Q: Which surface does the binder cover? The target is a stress-response A/B barrel domain-containing protein from Micrococcales, possibly just one domain of it.

Target: MAVFRFVPEFTSEQREHWMRLLRRLPEQIPELRGLSVGTDVLGGPASHEMAIVADFDDLEGLDAYNRHPAHQEVLRISGPVKASLATVDFEIPGES

Starting nanobody: EVQLVESGGGLVQAGGSLRLSCVASGITGEIFNGAWYRQPPGNERDWVATIFLGLLNYADSVKGRFTVSRDNAKNTLYLQMNSLEPEDTATYYCWDLERAIWGQGTLVTVSS

The predicted pose of the binder on its target:
Amino acid sequence: MAVFRFVPEFTSEQREHWMRLLRRLPEQIPELRGLSVGTDVLGGPASHEMAIVADFDDLEGLDAYNRHPAHQEVLRISGPVKASLATVDFEIPGES
Amino acid sequence: EVQLVESGGGLVQAGGSLRLSCVASGITGEIFNGAWYRQPPGNERDWVATIFLGLLNYADSVKGRFTVSRDNAKNTLYLQMNSLEPEDTATYYCWDLERAIWGQGTLVTVSS
């Protein structure tokens, strides 16, 4: 799971295209079992701007996702334009 | 079906320059968002540069020496390589961000 804030220089057009790259990752990365991408709807003081939730069968699948060129390019695009990033990686009991 | 073909590799002396091209066949009316990677002899493929719409990103080892650019009318990405060093010797690969496909590569050899 990851949550993002972006710098103002990341335009709406650039963000929309970047989100489309994200949504195509399950087609390109077999180990990525599920992906949810969404923009924040509340806008509270603690809110970030968008979130990604990615699902894997195990940590080996997570490692394959992290090393995949398609995922690394997504990170390279967002890296210079992110203002904040926080992540949580956790296991769901009974699904391993 | 989209295919990527790199060209422009060759032998160059240290301090020299080369311009690589990557032509995408089968793209119509789309912006070519892509990246350049390189694989030095006996090593893994390393990221070099990315062009995504108006965003340009470079690996630290090439920043200030290499420039990635795009000609949408020709469906072509370019990598301008200046001040080449022997450590830049590698096979250079083009990557299509939208389709997650690789080109076949073009060899660059930089002699001291």

A: A mostly helical face, with hydrophobic W18, L21 and I77 among charged E73, R24 and R76. All structures and binding outcomes here are computed, not measured. Substitutions are always in the nanobody, numbered sequentially along its chain, and each candidate is compared with the incumbent, the best design so far.

Q: Would T50V/F52V, in CDR2, mature affinity?

A: No, predicted affinity erodes sharply, and no reliable pose emerges. T50 hydrogen-bonds to target E73, while F52 lies against target H17, W18, L21 and I77. Valine lacks both hydroxyl and ring, so either loss could be responsible.

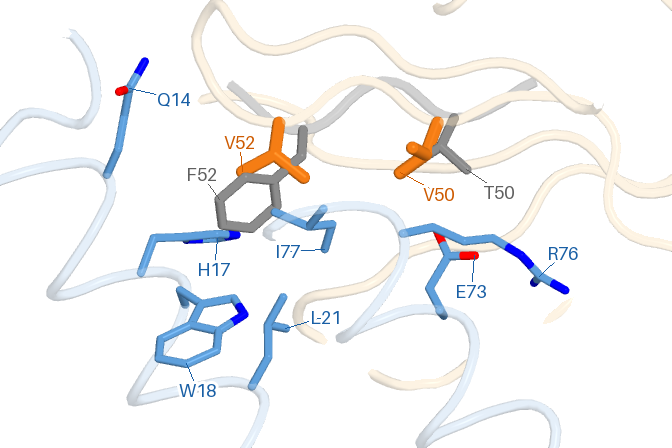
T50V/F52V near target H17, W18, L21, E73 and I77, with old side chains gray, new ones orange and target residues blue. Dashes in these pictures mark polar contacts in a single prediction; the description keeps to bonds found in a majority of the models.

Q: What would you expect from E30D?

A: Roughly unchanged binding. Neither acid makes a steady target contact from this CDR1 position.

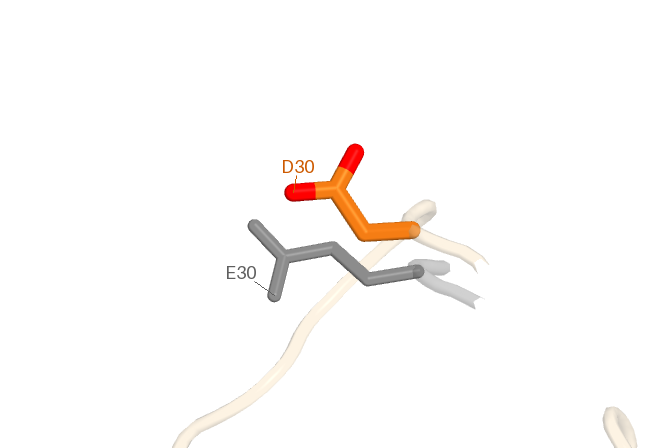
E30D, with no target residue close enough to draw.

Q: Would F52W bind less well than the incumbent?

A: No, about as well in the model. Tryptophan keeps phenylalanine's contacts and adds target F10 and Q14, but binder L55 loses those same two, which may cancel the benefit.

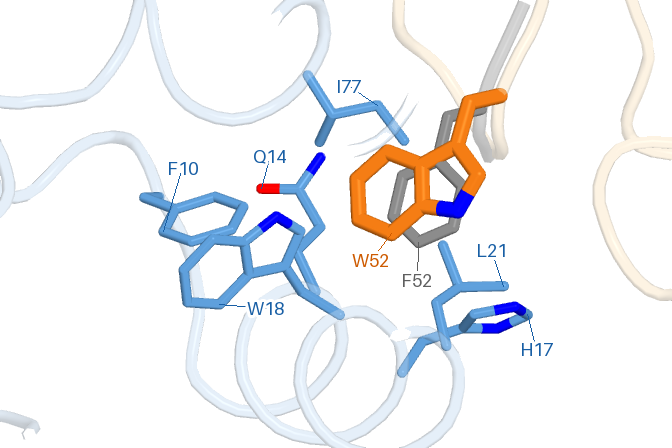
F52W with target F10, Q14, H17, W18, L21 and I77.

Q: Judge R99H: does binding drop?

A: No, it is predicted to hold steady. Both side chains only graze target Q28 from CDR3.

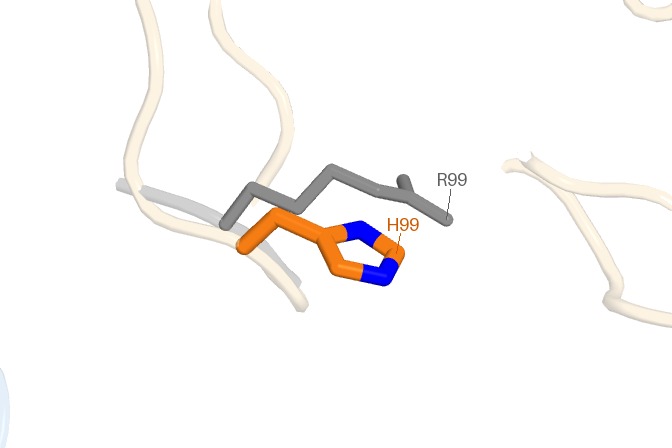
R99H, with no target residue in drawing range.

Q: Any penalty from N57F/L97Y?

A: Yes, a large predicted one, with no credible pose. N57 in CDR2 hydrogen-bonds to the backbone of target R76, and L97 in CDR3 rests on target E73. A lost bond or crowding by the new rings could explain it.

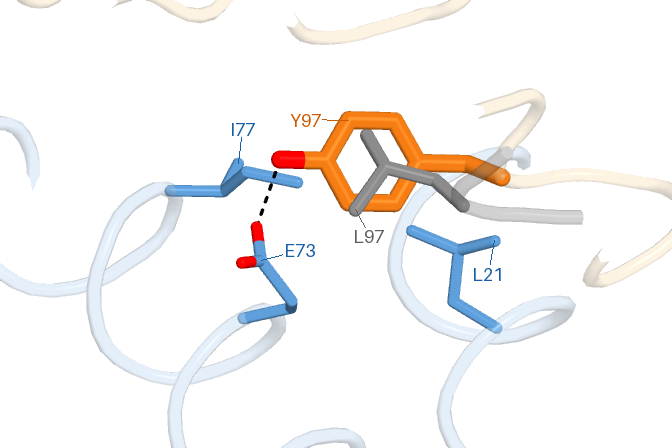
L97Y with target L21, E73 and I77.

Q: Would F52N/W95D count as affinity maturation?

A: No, computed affinity falls steeply and the pose becomes uncertain. Binder F52 gives up its ring at the hydrophobic patch. W95, which covers target P69 and A70 from CDR3, becomes an acid near target E73. Their effects cannot be separated here.

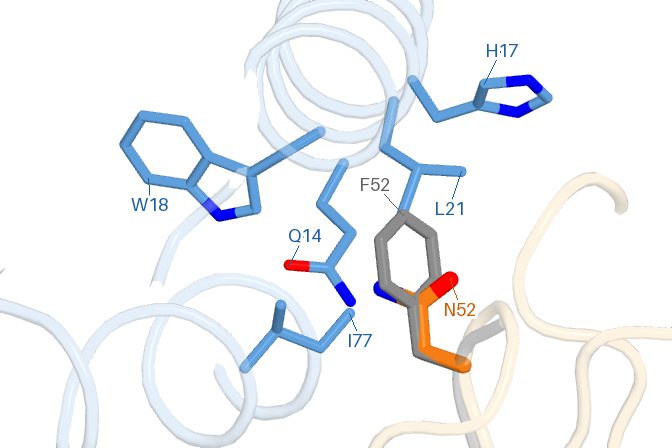
F52N laid onto the earlier pose, with target H17, W18, L21 and I77.

Q: What should N57K do?

A: Expect much the same binding. Lysine gives up the hydrogen bond to the target's R76 backbone and just brushes R76 and P80, so that bond appears dispensable.

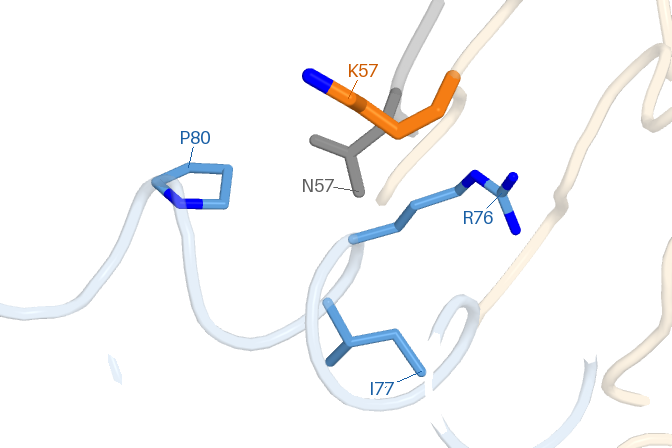
N57K with target R76, I77 and P80.

Q: Would W95N bind less well?

A: No, the prediction is about level. Asparagine loses tryptophan's packing on target P69 and A70 and finds no steady replacement, suggesting that this contact contributes little.

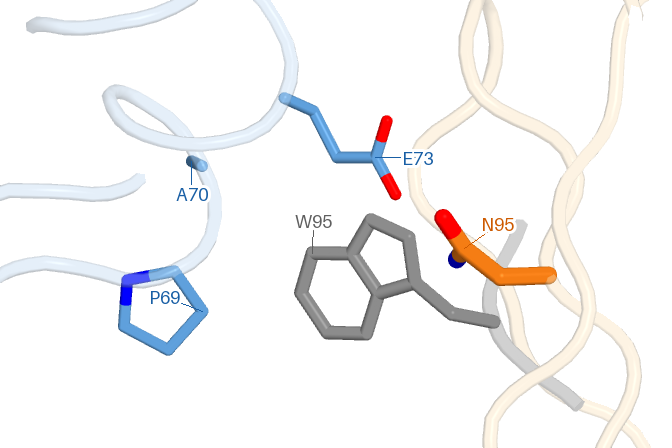
W95N with target P69, A70 and E73.

Q: Does binding drop with L53H?

A: No, modelled binding holds. In CDR2, leucine leans on target Q14 and H17. Histidine keeps the first contact and hydrogen-bonds to H17, apparently an even trade beside these polar residues.

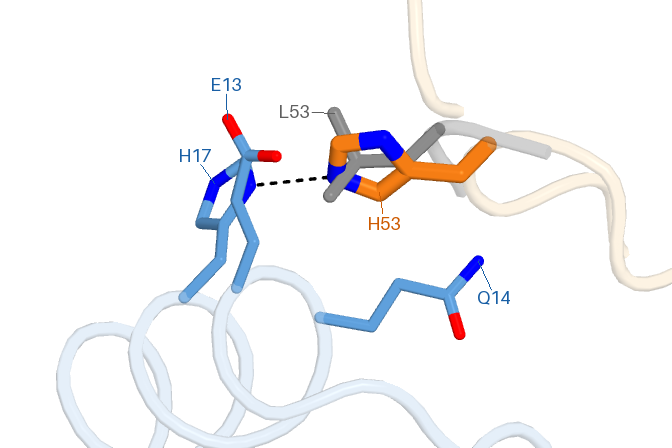
L53H with target E13, Q14 and H17.

Q: Is there a penalty for F52Y/L97T?

A: None; it brings a predicted bonus and becomes the incumbent. Tyrosine keeps the ring contacts and adds a hydrogen bond to the backbone of target H17. Position 97 moves from target E73 to L21. Binder T50 and N57 gain packing on target R76 and P80 respectively, while binder Y37 loses its bond to R76. This pair alone cannot show which substitution helps.

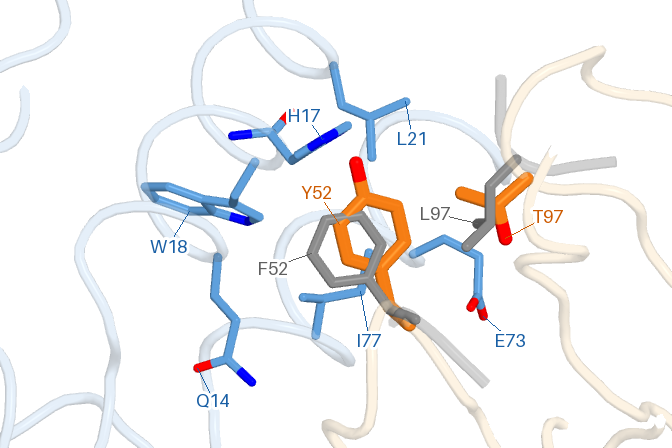
F52Y/L97T with target H17, W18, L21, E73 and I77.

Q: Does Y52F/L53V mature affinity?

A: No, predicted affinity stays flat. Phenylalanine drops the bond to the target's H17 backbone but keeps the packing. Valine preserves leucine's contacts with target Q14 and H17.

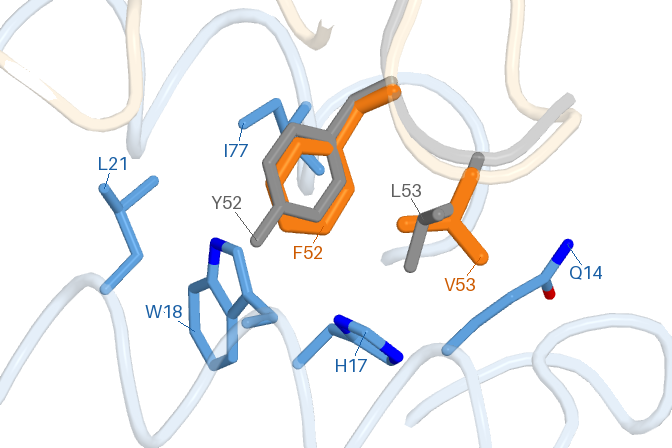
Y52F/L53V with target Q14, H17, W18, L21 and I77.

Q: What would you expect from T97L alone?

A: Much weaker binding, likely, with no dependable pose. Threonine's contact with target L21 is surrendered, and what remains is the starting design plus F52Y. That points to L97T as the helpful half of the earlier pair.

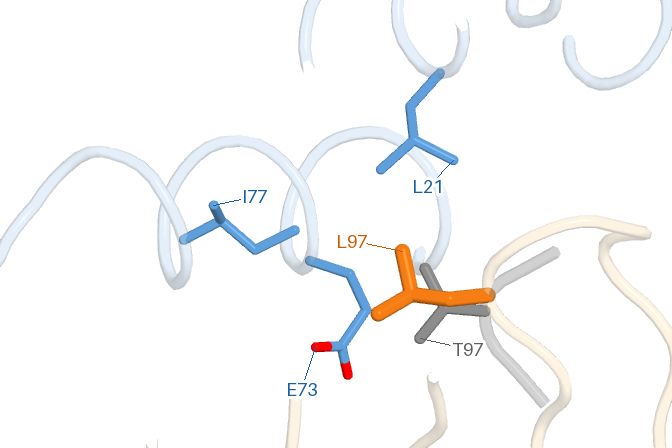
T97L with target L21, E73 and I77.

Q: Would L55V/L56I bind less well than the incumbent?

A: No, about equally well by prediction. In CDR2, position 55 trades target F10 and Q14 for I77 and P80, perhaps one modest patch for another. Position 56 loses only a glancing touch on target P80.

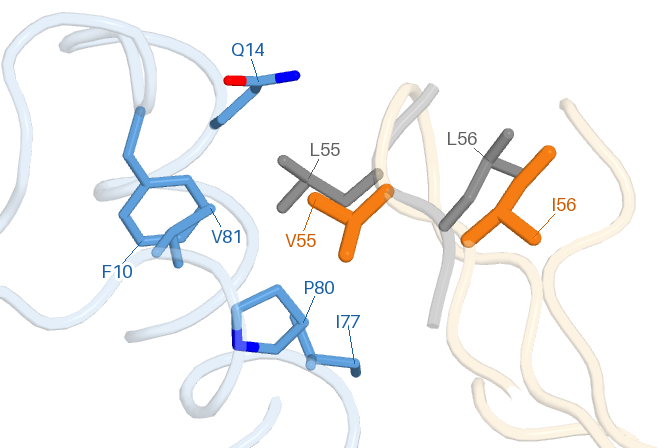
L55V/L56I with target F10, Q14, I77, P80 and V81.

Q: Judge T50D/T97N: does binding drop?

A: Yes, heavily in the model, which finds no convincing pose. Aspartate puts a negative charge where T50 hydrogen-bonds to target E73, and asparagine lacks the methyl that T97 can offer target L21. Either may hurt.

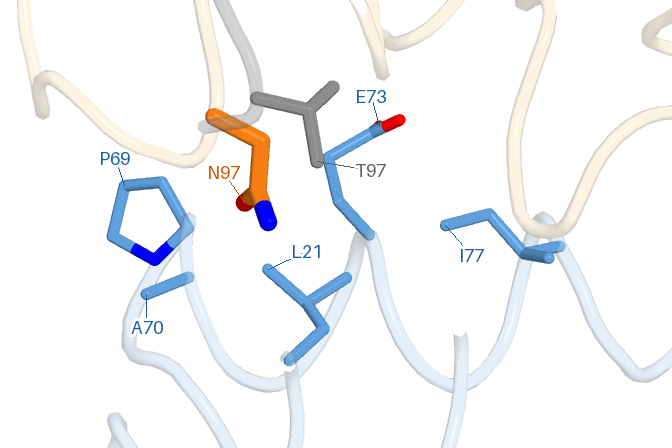
T97N laid onto the earlier pose, with target L21, P69, A70, E73 and I77.

Q: Any penalty from Y52F by itself?

A: None; predicted binding improves, making this the incumbent. The hydroxyl's bond disappears, but the ring adds target Q14. Binder A35 and L55 gain packing on target E73 and V81 respectively, and binder E98 hydrogen-bonds to target H17. The plain ring may seat better, and L53V may have masked that earlier. Only L97T now differs from the start.

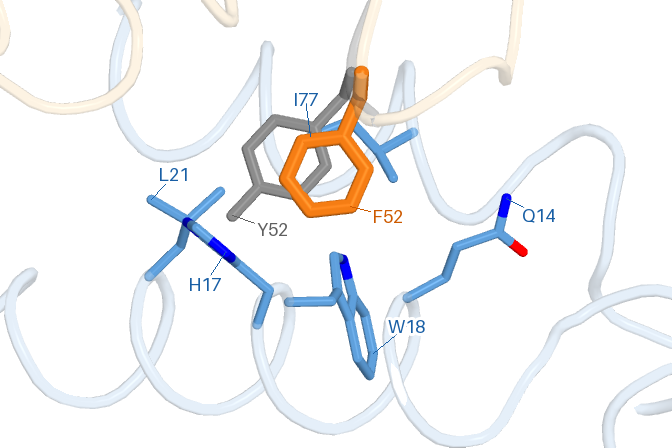
Y52F with target Q14, H17, W18, L21 and I77.

Q: Would F52L be an affinity-maturing change?

A: No, predicted affinity erodes severely, leaving no trustworthy pose. Leucine is hydrophobic too, but probably cannot span target Q14, H17, W18, L21 and I77 as a flat ring does.

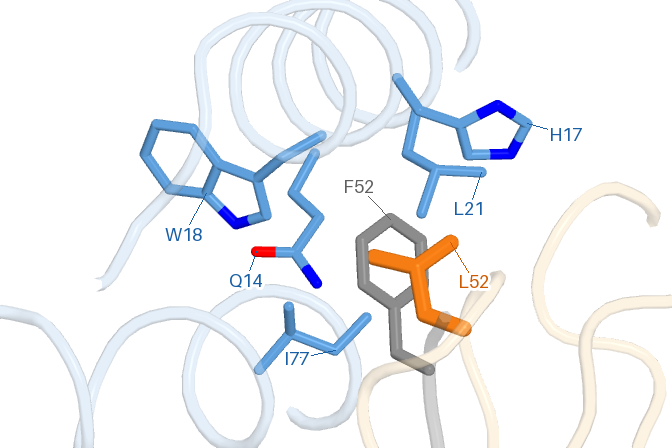
F52L with target Q14, H17, W18, L21 and I77.

Q: What do you expect from L56P/T97L?

A: Weaker binding, probably. Position 97 leaves target L21 for E73 and I77, and proline loses the faint touch on target P80. New hydrogen bonds form elsewhere, but binder A35 and T50 lose packing and binder L53 loses its backbone bond to target Q14. This fits a preference for threonine at 97, though proline may contribute.

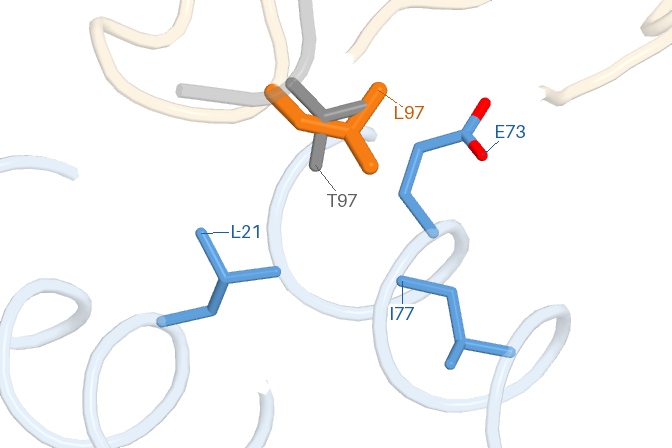
T97L with target L21, E73 and I77.

Q: Would L55R bind less well?

A: No, it is predicted to bind better, and it takes over as incumbent. Arginine retains leucine's packing on target F10, Q14 and V81, and adds hydrogen bonds to Q14 and the backbone of target E9. Its long stem and polar tip seem suited to this mixed edge.

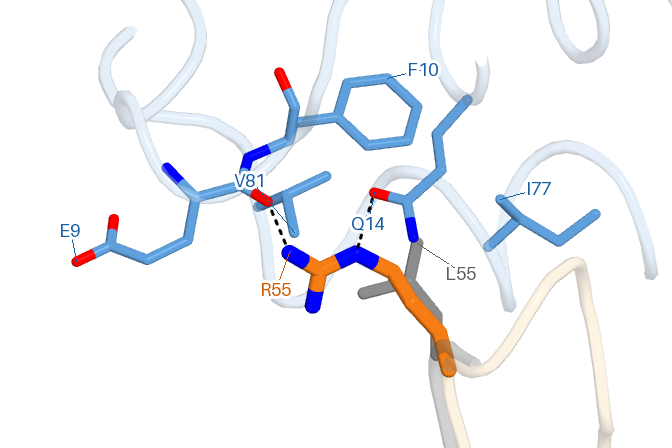
L55R with target E9, F10, Q14, I77 and V81.

Q: Which design is best overall?

A: The one carrying L55R/L97T, with a confidently modelled interface and far better predicted binding than the start.

Final nanobody: EVQLVESGGGLVQAGGSLRLSCVASGITGEIFNGAWYRQPPGNERDWVATIFLGRLNYADSVKGRFTVSRDNAKNTLYLQMNSLEPEDTATYYCWDTERAIWGQGTLVTVSS

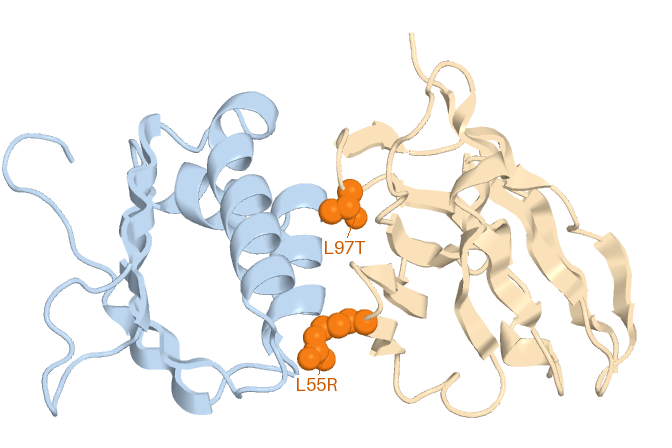
The final complex, target pale blue and binder pale orange, with L55R and L97T as orange spheres.

Q: What does this target want from a binder?

A: The predictions favor an aromatic ring at binder position 52 against target H17, W18, L21 and I77. Phenylalanine is the safest choice: tryptophan matches it alongside L97, while tyrosine trails it with either L97 or T97. They also favor small threonine at 97 beside target L21, and arginine at 55 to combine packing with hydrogen bonds near target E9 and Q14.

The best model keeps binder Y37 and T50 bonded to target E73, and binder E98 in a salt bridge with target R24, though none is tested alone. Binder positions 30, 53, 57, 95 and 99 each tolerate a substitution without predicted gain. The predictions argue against non-aromatic residues at 52 and a return to leucine at 97. Less certainly, since the evidence comes from paired substitutions, they discourage valine or aspartate at 50 and tyrosine or asparagine at 97.